# Reshaping an antibody against polyhydroxyalkanoic acid synthase

The starting design is an antibody Fv whose loops sit across a largely hydrophobic patch of bacterial polyhydroxyalkanoic acid synthase. Every structure here is computed, and every binding outcome is inferred from those models rather than measured.

Target: MPAISIKRRHKLDHKKAKAAAEKIARDLNKRFDLAYKWEGDHIAFERPGLSGSMHVGKTDVRLDVELSFLLFALKGPIEQQINKELDALFGKA

Starting design: VH: QVQLVQSGAEVKKPGSSVKVSCKASGGSLSYYLSHWVRQAPGQGLEWMGIIFPFLDIAYYNQRFKGRVTITADESTSTAYMELSSLRSEDTAVYYCARDNPTDDGSPYEQVWGQGTLVTVSS VL: DIVMTQTPLSLSVTPGQPASISCRSSQSLVYPNGYSFFHWYLQKPGQSPQLLIYEVSKGASGVPDRFSGSGSGTDFTLKISRVEAEDVGVYYCMQRVYESGTFGQGTKLEIK

The two are predicted to dock like this:
């Protein structure tokens, strides 16, 4: 069971939604060495202590994140920051 | 191997502020959790706060009532702890530490700085 | 605030003999996903603290296997199966979860 699981509706067309997800994935890769790979409409991502996937659907996104024990101690703040980024990309829930 | 090197000892007057630096050599702070611990003379350890630069997260022990700010400069691999409105009971050795947040089954590694003595005297 | 209470506050041990240190938390440290955010630290004379045991029972990098941790909920124990001269120092239990972190008062270990 993932440490964080978020489902968020969005109103972007599917191509724009995937472009938005790719933009943040590229930024995190450059700044923090977050490895990521697309598989269809899913991004799989990982770095030390944090991994997961995002499914970019036509009307929603689904994000699952796994955390090491050290980062699980910060789960609340991490989830809050992720929701802030999703708001910026896809609009508020 | 990664070493954390802290700034030198300081003598401060009550009511002033101190900013202690903690520079990582051989690694980046942006991948890791950095936290600060202090130890008053002859006393035990007291946790002050933690920063996770990856997501701009910083949290502080509420016992300091907002007097502590922890920041990081990724370009210099340096973390900072600033303590304001200093009191004589803030006289202590201040340590920085860095956690590697892995879950690959390897033994957990934590690195500590050498400590910085801050003396607050009137 | 979670209070961490260690017993005893000091130990004097003959080299080669076992030692045991207890720590009690004022609240249960069992959290979602079964994690226990309970750790043991050692501060040798004149040195910075070092992590000894994490998640109750897991040895940190470079820690000899004569150190072992156990416990759950509110009651935790550190054992040293055979004390050596290099084990002298102050041992601290610690909880750290979310925005919180608390050390115990420390247990000073000395050689007789």
């Amino acid at each position: 069971m993932p440490a964080i699981s978020i489902k968020r509706r969005h109103k972007l067309d599917h191509k724009k939604a995937k472009a938005a997800a790719e933009k943040i994935a590229r930024d995190l890769n450059k700044r923090f060495d977050l490895a990521y790979k697309w598989e269809g409409d899913h991004i799989a991502f990982e770095r030390p202590g944090l991994s997961g996937s995002m499914h970019v659907g036509k009307t929603d996104v689904r994000l699952d994140v796994e955390l090491s024990f050290l980062l699980f101690a910060l789960k609340g703040p991490i989830e809050q920051q992720i929701n802030k980024e999703l708001d910026a990309l896809f609009g508020k829930a | 191997q990664v070493q954390l090197v802290q700034s030198g000892a300081e003598v401060k007057k009550p009511g002033s502020s101190v900013k202690v630096s903690c520079k990582a050599s051989g690694g980046s702070l942006s991948y890791y959790l950095s936290h600060w611990v202090r130890q008053a003379p002859g006393q035990g350890l007291e946790w002050m706060g933690i920063i996770f630069p990856f997501l701009d997260i910083a949290y502080y022990n509420q016992r300091f009532k907002g007097r502590v700010t922890i920041t990081a400069d990724e370009s210099t691999s340096t973390a900072y702890m600033e303590l304001s409105s200093l009191r004589s009971e803030d006289t202590a050795v201040y340590y920085c530490a860095r956690d590697n947040p892995t879950d690959d089954g390897s033994p957990y590694e934590q690195v500590w700085g050498q400590g910085t003595l801050v003396t607050v005297s009137s | 605030d979670i209070v961490m209470t260690q017993t005893p506050l000091s130990l004097s041990v003959t080299p080669g003999q076992p030692a045991s240190i207890s720590c009690r938390s004022s609240q249960s440290l069992v959290y979602p996903n079964g994690y226990s955010f309970f750790h043991w630290y050692l501060q040798k004379p004149g040195q910075s603290p070092q992590l000894l045991i994490y998640e109750v029972s897991k040895g940190a990098s470079g820690v000899p296997d004569r150190f072992s941790g156990s416990g759950s909920g509110t009651d935790f124990t550190l054992k040293i199966s055979r004390v050596e001269a290099e084990d002298v120092g102050v041992y601290y239990c610690m909880q750290r979860v979310y925005e919180s972190g608390t050390f115990g008062q420390g247990t000073k270990l000395e050689i007789k």

Numbering runs sequentially along each chain. Light-chain loops and CDR-H3 surround a short target helix carrying F69, L70, L71 and F72. Heavy-chain F52 and F54 lie against target R47, with F54 also reaching L28, F32, L34 and L50. Heavy-chain L55, I57 and Y59 cover the helical stretch containing target P77, I78 and Q81. Each trial builds on the baseline, the best design so far.

## 1. What does light-chain N33Q do?

Predicted affinity increases, and the swap joins the baseline. This CDR-L1 residue rests against target F72 before and after. Glutamine's extra methylene may let it fit the ring more comfortably, though the contacts alone do not explain the gain.

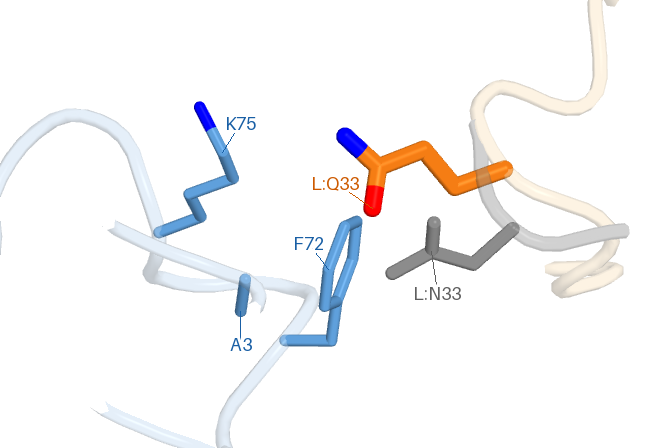
Light-chain N33Q is shown with the old side chain in gray, the new in orange, and target A3, F72 and K75 in blue. In every panel, a dashed line is a polar contact in that particular model; the description keeps to bonds found in a majority of the models.

## 2. How does heavy-chain Y32L + D99I with light-chain P32W + E99Q fare?

It is expected to be a much weaker binder, so the baseline stays. Beforehand, heavy-chain D99 meets target L70, light-chain E99 meets P77, and light-chain P32 grazes F72. Heavy-chain Y32 has no steady partner. The variant cannot be placed reliably on the target, leaving the cause unresolved.

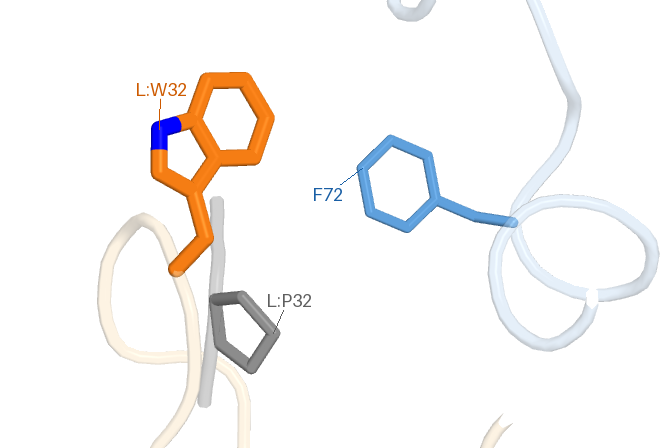
Light-chain P32W appears beside target F72, with the variant laid onto the earlier pose.

## 3. What about heavy-chain D56H + Y108F with light-chain E55M?

Predicted affinity decreases sharply, and the swaps are dropped. In the baseline, heavy-chain Y108 and light-chain E55 touch target L70 and F69 respectively, while heavy-chain D56 brushes R31. Removing acidic groups and a hydroxyl might disturb the loops, but the new pose is too uncertain to tell.

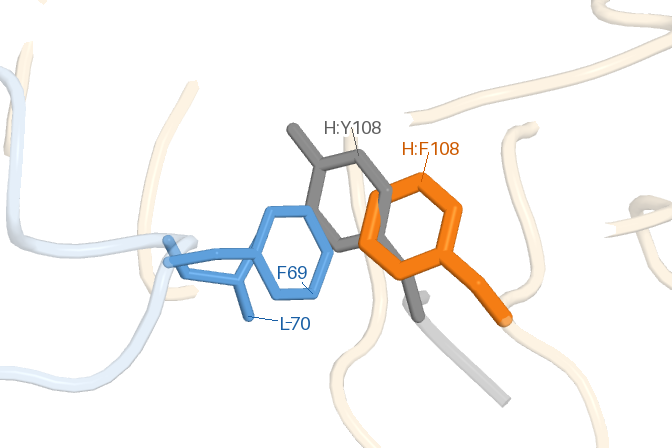
Heavy-chain Y108F is drawn with target F69 and L70.

## 4. What follows from heavy-chain Y32F with light-chain Q33G + R96N + E99A?

This set is expected to hurt badly and is not kept. Glycine removes the light-chain Q33 side chain that lies against target F72, and may loosen CDR-L1. Light-chain R96 and E99, near target A73 and P77, also shrink. No dependable pose emerges, and no single swap can be blamed.

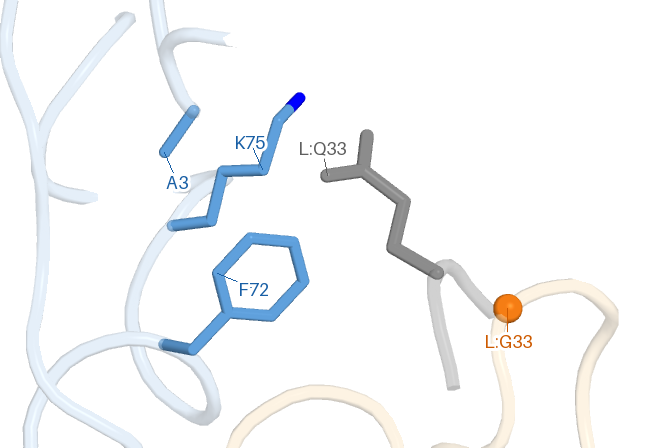
Light-chain Q33G is laid onto the earlier pose beside target A3, F72 and K75.

## 5. What happens with heavy-chain P101V and light-chain P32S + F37L + E99A?

The result is expected to be a stronger binder and becomes the baseline. Heavy-chain P101 only skims target P48, whereas V101 contacts G49 and L71 and makes a backbone hydrogen bond to S68. Replacing proline frees a backbone NH and relaxes the loop's geometry, which plausibly helps CDR-H3 settle.

Light-chain L37 keeps target F69 but trades F72 and A73 for L70. Light-chain A99 leaves P77, and light-chain S32 has no steady contact. Elsewhere, light-chain R96 gains a hydrogen bond to the target's L70 backbone, while heavy-chain Y31 loses its bond to R47. The credit belongs to the group.

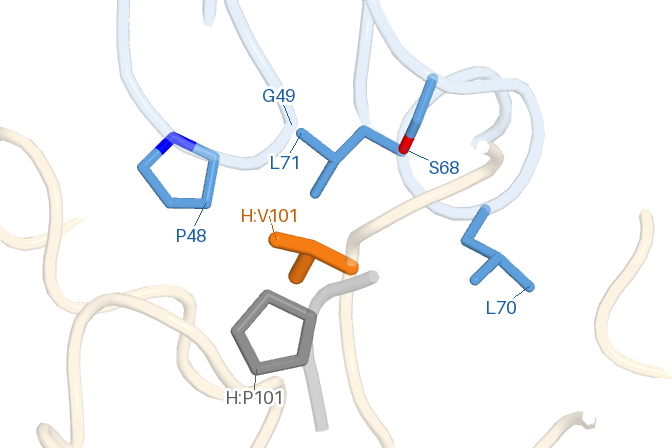
Heavy-chain P101V is shown among target P48, G49, S68, L70 and L71.

## 6. Where does heavy-chain F54L + L55M with light-chain L37F + A99S lead?

Predicted affinity decreases greatly, and the baseline stands. Heavy-chain residue 54 keeps target F32 but loses R47 and L50, while its neighbour at 55 moves from target Q81 and E85 to I78, Q81 and I82. Light-chain F37 exchanges target L70 for A73. The whole pose shifts, so the damage may be spread across the interface.

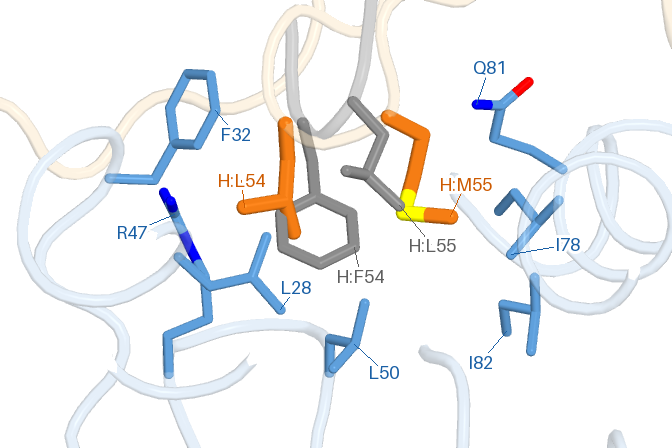
Heavy-chain F54L + L55M is drawn with target F32, R47, L50, I78, Q81 and I82.

## 7. What does heavy-chain F54L do alone?

It is expected to hurt and is not adopted. Phenylalanine spans target F32 on a helix and R47 and L50 on strands, but leucine reaches only F32. Nearby binder residues pick up contacts with those partners without making up the loss. The flat phenyl ring probably fills this space better than a shorter, branched side chain.

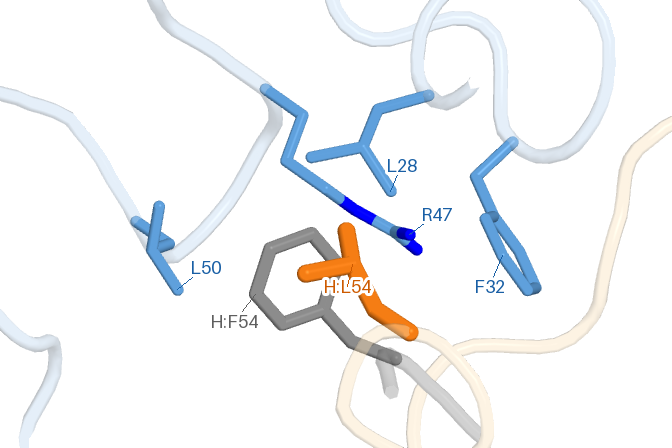
Heavy-chain F54L appears with target L28, F32, R47 and L50.

## 8. How about heavy-chain S30Q + F54I with light-chain Y31W + V97Y?

A far weaker binder is expected, so nothing carries forward. The swaps alter both ends of the site: heavy-chain S30 and F54 at target R47, and light-chain Y31 and V97 near F69, F72 and A73. Losing the phenyl ring may contribute, as may added bulk, but there is no trustworthy pose to confirm either.

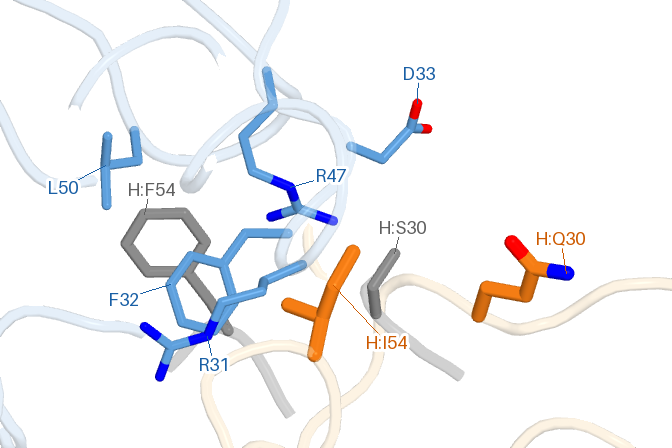
Heavy-chain S30Q + F54I is shown with target R31, F32, D33, R47 and L50.

## 9. What comes of heavy-chain L33F + F52M with light-chain V97I + Y98F?

Predicted affinity decreases steeply, and the set is discarded. In the baseline, heavy-chain L33 touches target L70 and L71, and heavy-chain F52 bridges R47, L71 and I78. Both light-chain positions merely graze A73. Disrupted packing around target L71 is a reasonable guess, although the variant's placement is uncertain.

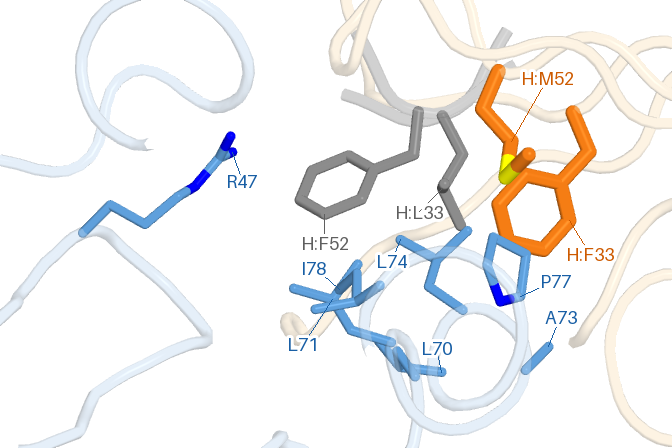
Heavy-chain L33F + F52M is drawn with target residues including R47, L70, L71 and I78.

## 10. How does heavy-chain L33F + D103S with light-chain Y31S compare?

It is expected to hurt greatly, leaving the baseline in place. Heavy-chain F33 retains target L70 and L71 and adds L74. However, heavy-chain S103 lets go of S68, and light-chain S31 lets go of F69 and F72. The serines may be too short, or the new ring may crowd its neighbours. An added hydrophobic contact does not guarantee a better design.

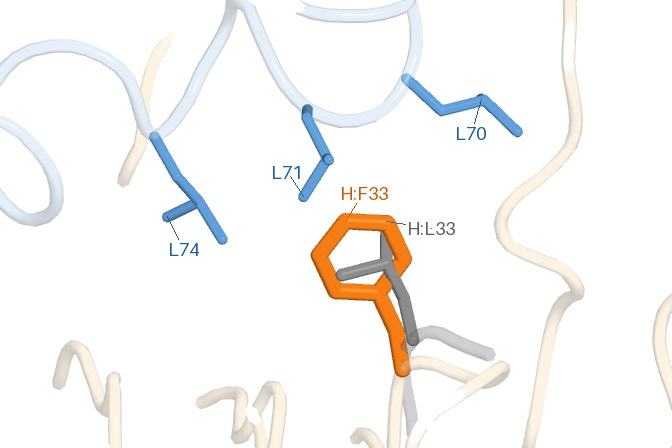
Heavy-chain L33F appears beside target L70, L71 and L74.

## 11. What is the effect of heavy-chain S34F + D99E with light-chain Y31D?

Predicted affinity increases greatly, and all three swaps enter the baseline. Neither heavy-chain position touches the target steadily, before or after. Light-chain residue 31 gives up its packing on target F69 and F72 and now only brushes F72, while light-chain Y35 and E55 gain contact with F69. The swaps may reshape the loops from within, but the contacts do not account for so large a gain.

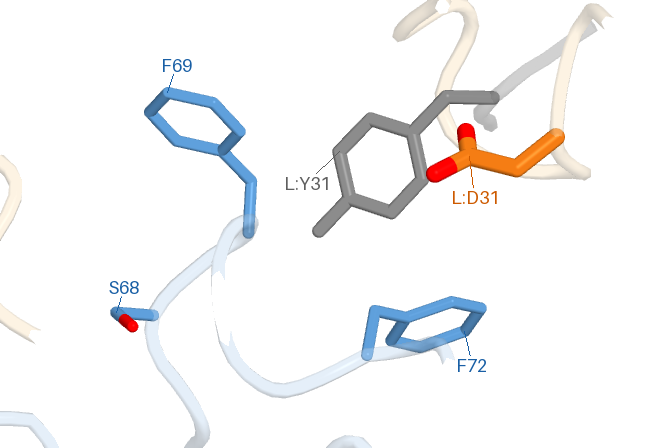
Light-chain Y31D is shown with target S68, F69 and F72.

## 12. What does heavy-chain F54L + L55M + T102A bring?

The variant is expected to be a weaker binder and is set aside. Heavy-chain L54 holds target F32 and R47 but misses L50. Heavy-chain M55 trades L28, Q81 and E85 for I78 and I82, and heavy-chain A102 still meets P48. Since F54L is unfavorable alone, it is the likeliest contributor.

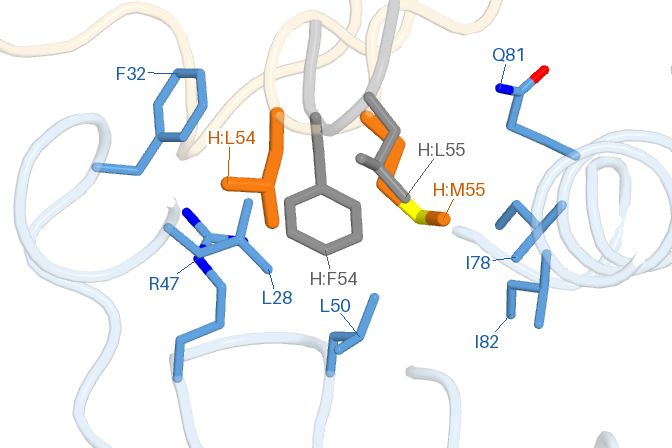
Heavy-chain F54L + L55M is drawn with target L28, F32, R47, L50, I78, Q81 and I82.

## 13. And heavy-chain S30W + F54Y + T102M?

A large decrease in predicted affinity rules this set out. Heavy-chain W30 gains target F32 and keeps its backbone bond to R47, but loses serine's side-chain hydrogen bond. Heavy-chain Y54 loses target L50, perhaps because its hydroxyl suits that greasy spot poorly. A new backbone bond between heavy-chain M102 and target G49 does not compensate.

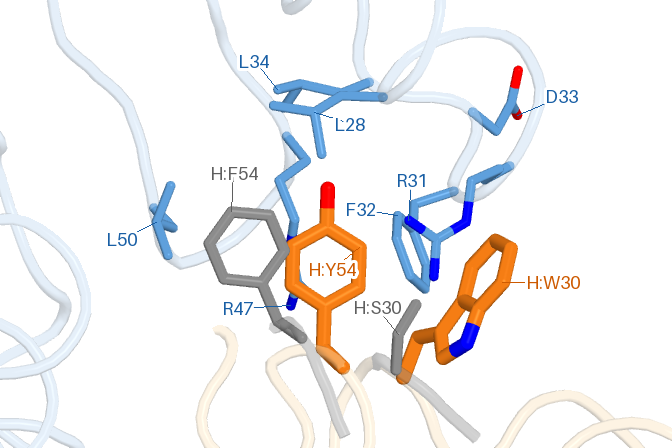
Heavy-chain S30W + F54Y appears with target residues including F32, D33, R47 and L50.

## 14. How does light-chain S32V + Y35W + R96I + Y98F turn out?

It is expected to be a much weaker binder, and the baseline holds. Light-chain W35 spreads from target F69 onto S68 and F72, while light-chain V32 and F98 remain marginal. Isoleucine cannot reproduce the hydrogen bond from light-chain R96 to the target's L70 backbone. That loss may outweigh the broader packing, though it is not tested alone.

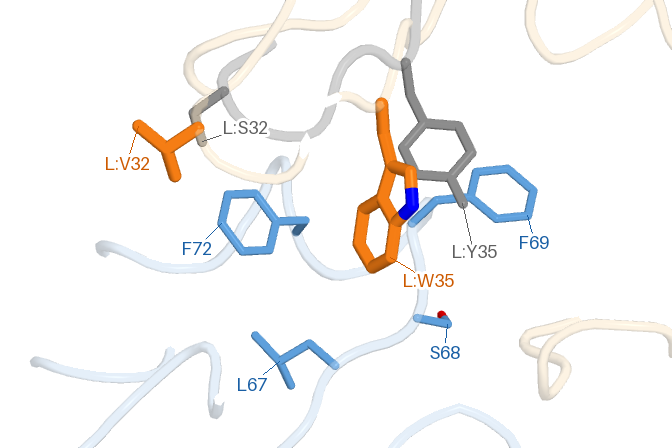
Light-chain S32V + Y35W is shown with target L67, S68, F69 and F72.

## 15. What results from heavy-chain Y31D + F54L + L55M + N100D?

Predicted affinity decreases, so these swaps are left behind. Heavy-chain D31 forms a salt bridge with target R47, replacing tyrosine's contacts with D33 and P48. Meanwhile, heavy-chain S30 loses its hydrogen bonds to R47, heavy-chain L54 misses L50, and heavy-chain M55 shifts toward F32 and I78. The new charge pair seems insufficient to offset what is lost.

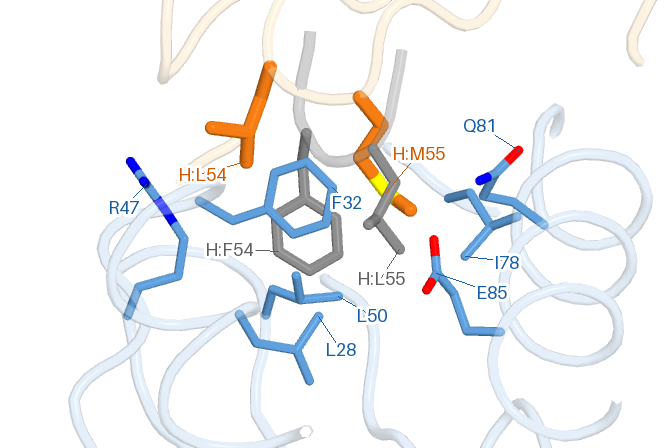
Heavy-chain F54L + L55M is drawn with target L28, F32, R47, L50, I78, Q81 and E85.

## 16. What does heavy-chain V101I do?

Predicted affinity is essentially unchanged, and valine stays. Isoleucine preserves the backbone bond to target S68 and the contact with L71, and also reaches L70. The position appears to have room for an extra carbon without benefiting from it.

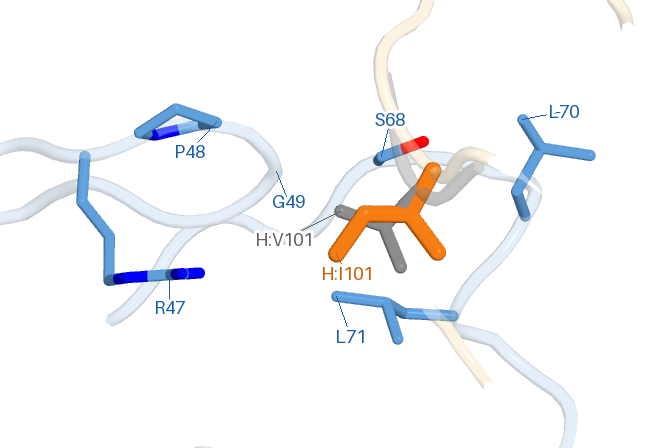
Heavy-chain V101I appears among target R47, P48, G49, S68, L70 and L71.

## Which design comes out ahead?

The baseline from trial 11 is expected to be a far stronger binder than the start, and its interface is modelled with confidence. It carries heavy-chain S34F + D99E + P101V and light-chain Y31D + P32S + N33Q + F37L + E99A.

Final design: VH: QVQLVQSGAEVKKPGSSVKVSCKASGGSLSYYLFHWVRQAPGQGLEWMGIIFPFLDIAYYNQRFKGRVTITADESTSTAYMELSSLRSEDTAVYYCARENVTDDGSPYEQVWGQGTLVTVSS VL: DIVMTQTPLSLSVTPGQPASISCRSSQSLVDSQGYSLFHWYLQKPGQSPQLLIYEVSKGASGVPDRFSGSGSGTDFTLKISRVEAEDVGVYYCMQRVYASGTFGQGTKLEIK

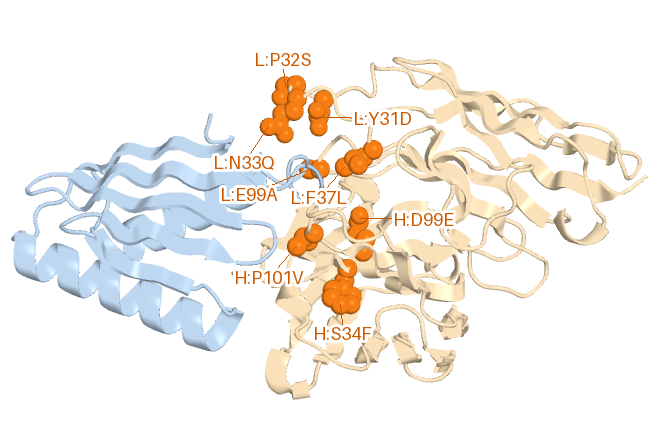
The final complex shows the target in pale blue, the binder in pale orange, and side chains changed from the start as orange spheres.

## What does this target want from a binder?

The predictions favor close hydrophobic packing edged with hydrogen bonds. Phenylalanine is preferred at heavy-chain 54, spanning target F32, R47 and L50. Around it, heavy-chain L33 and F52 cover target L71, heavy-chain L55 and I57 lie against Q81, and heavy-chain S30 and Y31 bond to R47 and D33.

At the target's F69 to F72 helix, the models favor valine or isoleucine at heavy-chain 101, with its backbone bonded to target S68, and glutamine over asparagine at light-chain 33. Light-chain Y35, L37 and E55 surround target F69, and light-chain R96 bonds to the L70 backbone, although their individual worth is untested.

The predictions argue against leucine at heavy-chain 54. Less certainly, since the swaps come in groups, they also disfavor isoleucine or tyrosine there, bulkier residues at heavy-chain 30 and 33, and giving up hydrogen bonds for extra hydrophobic surface.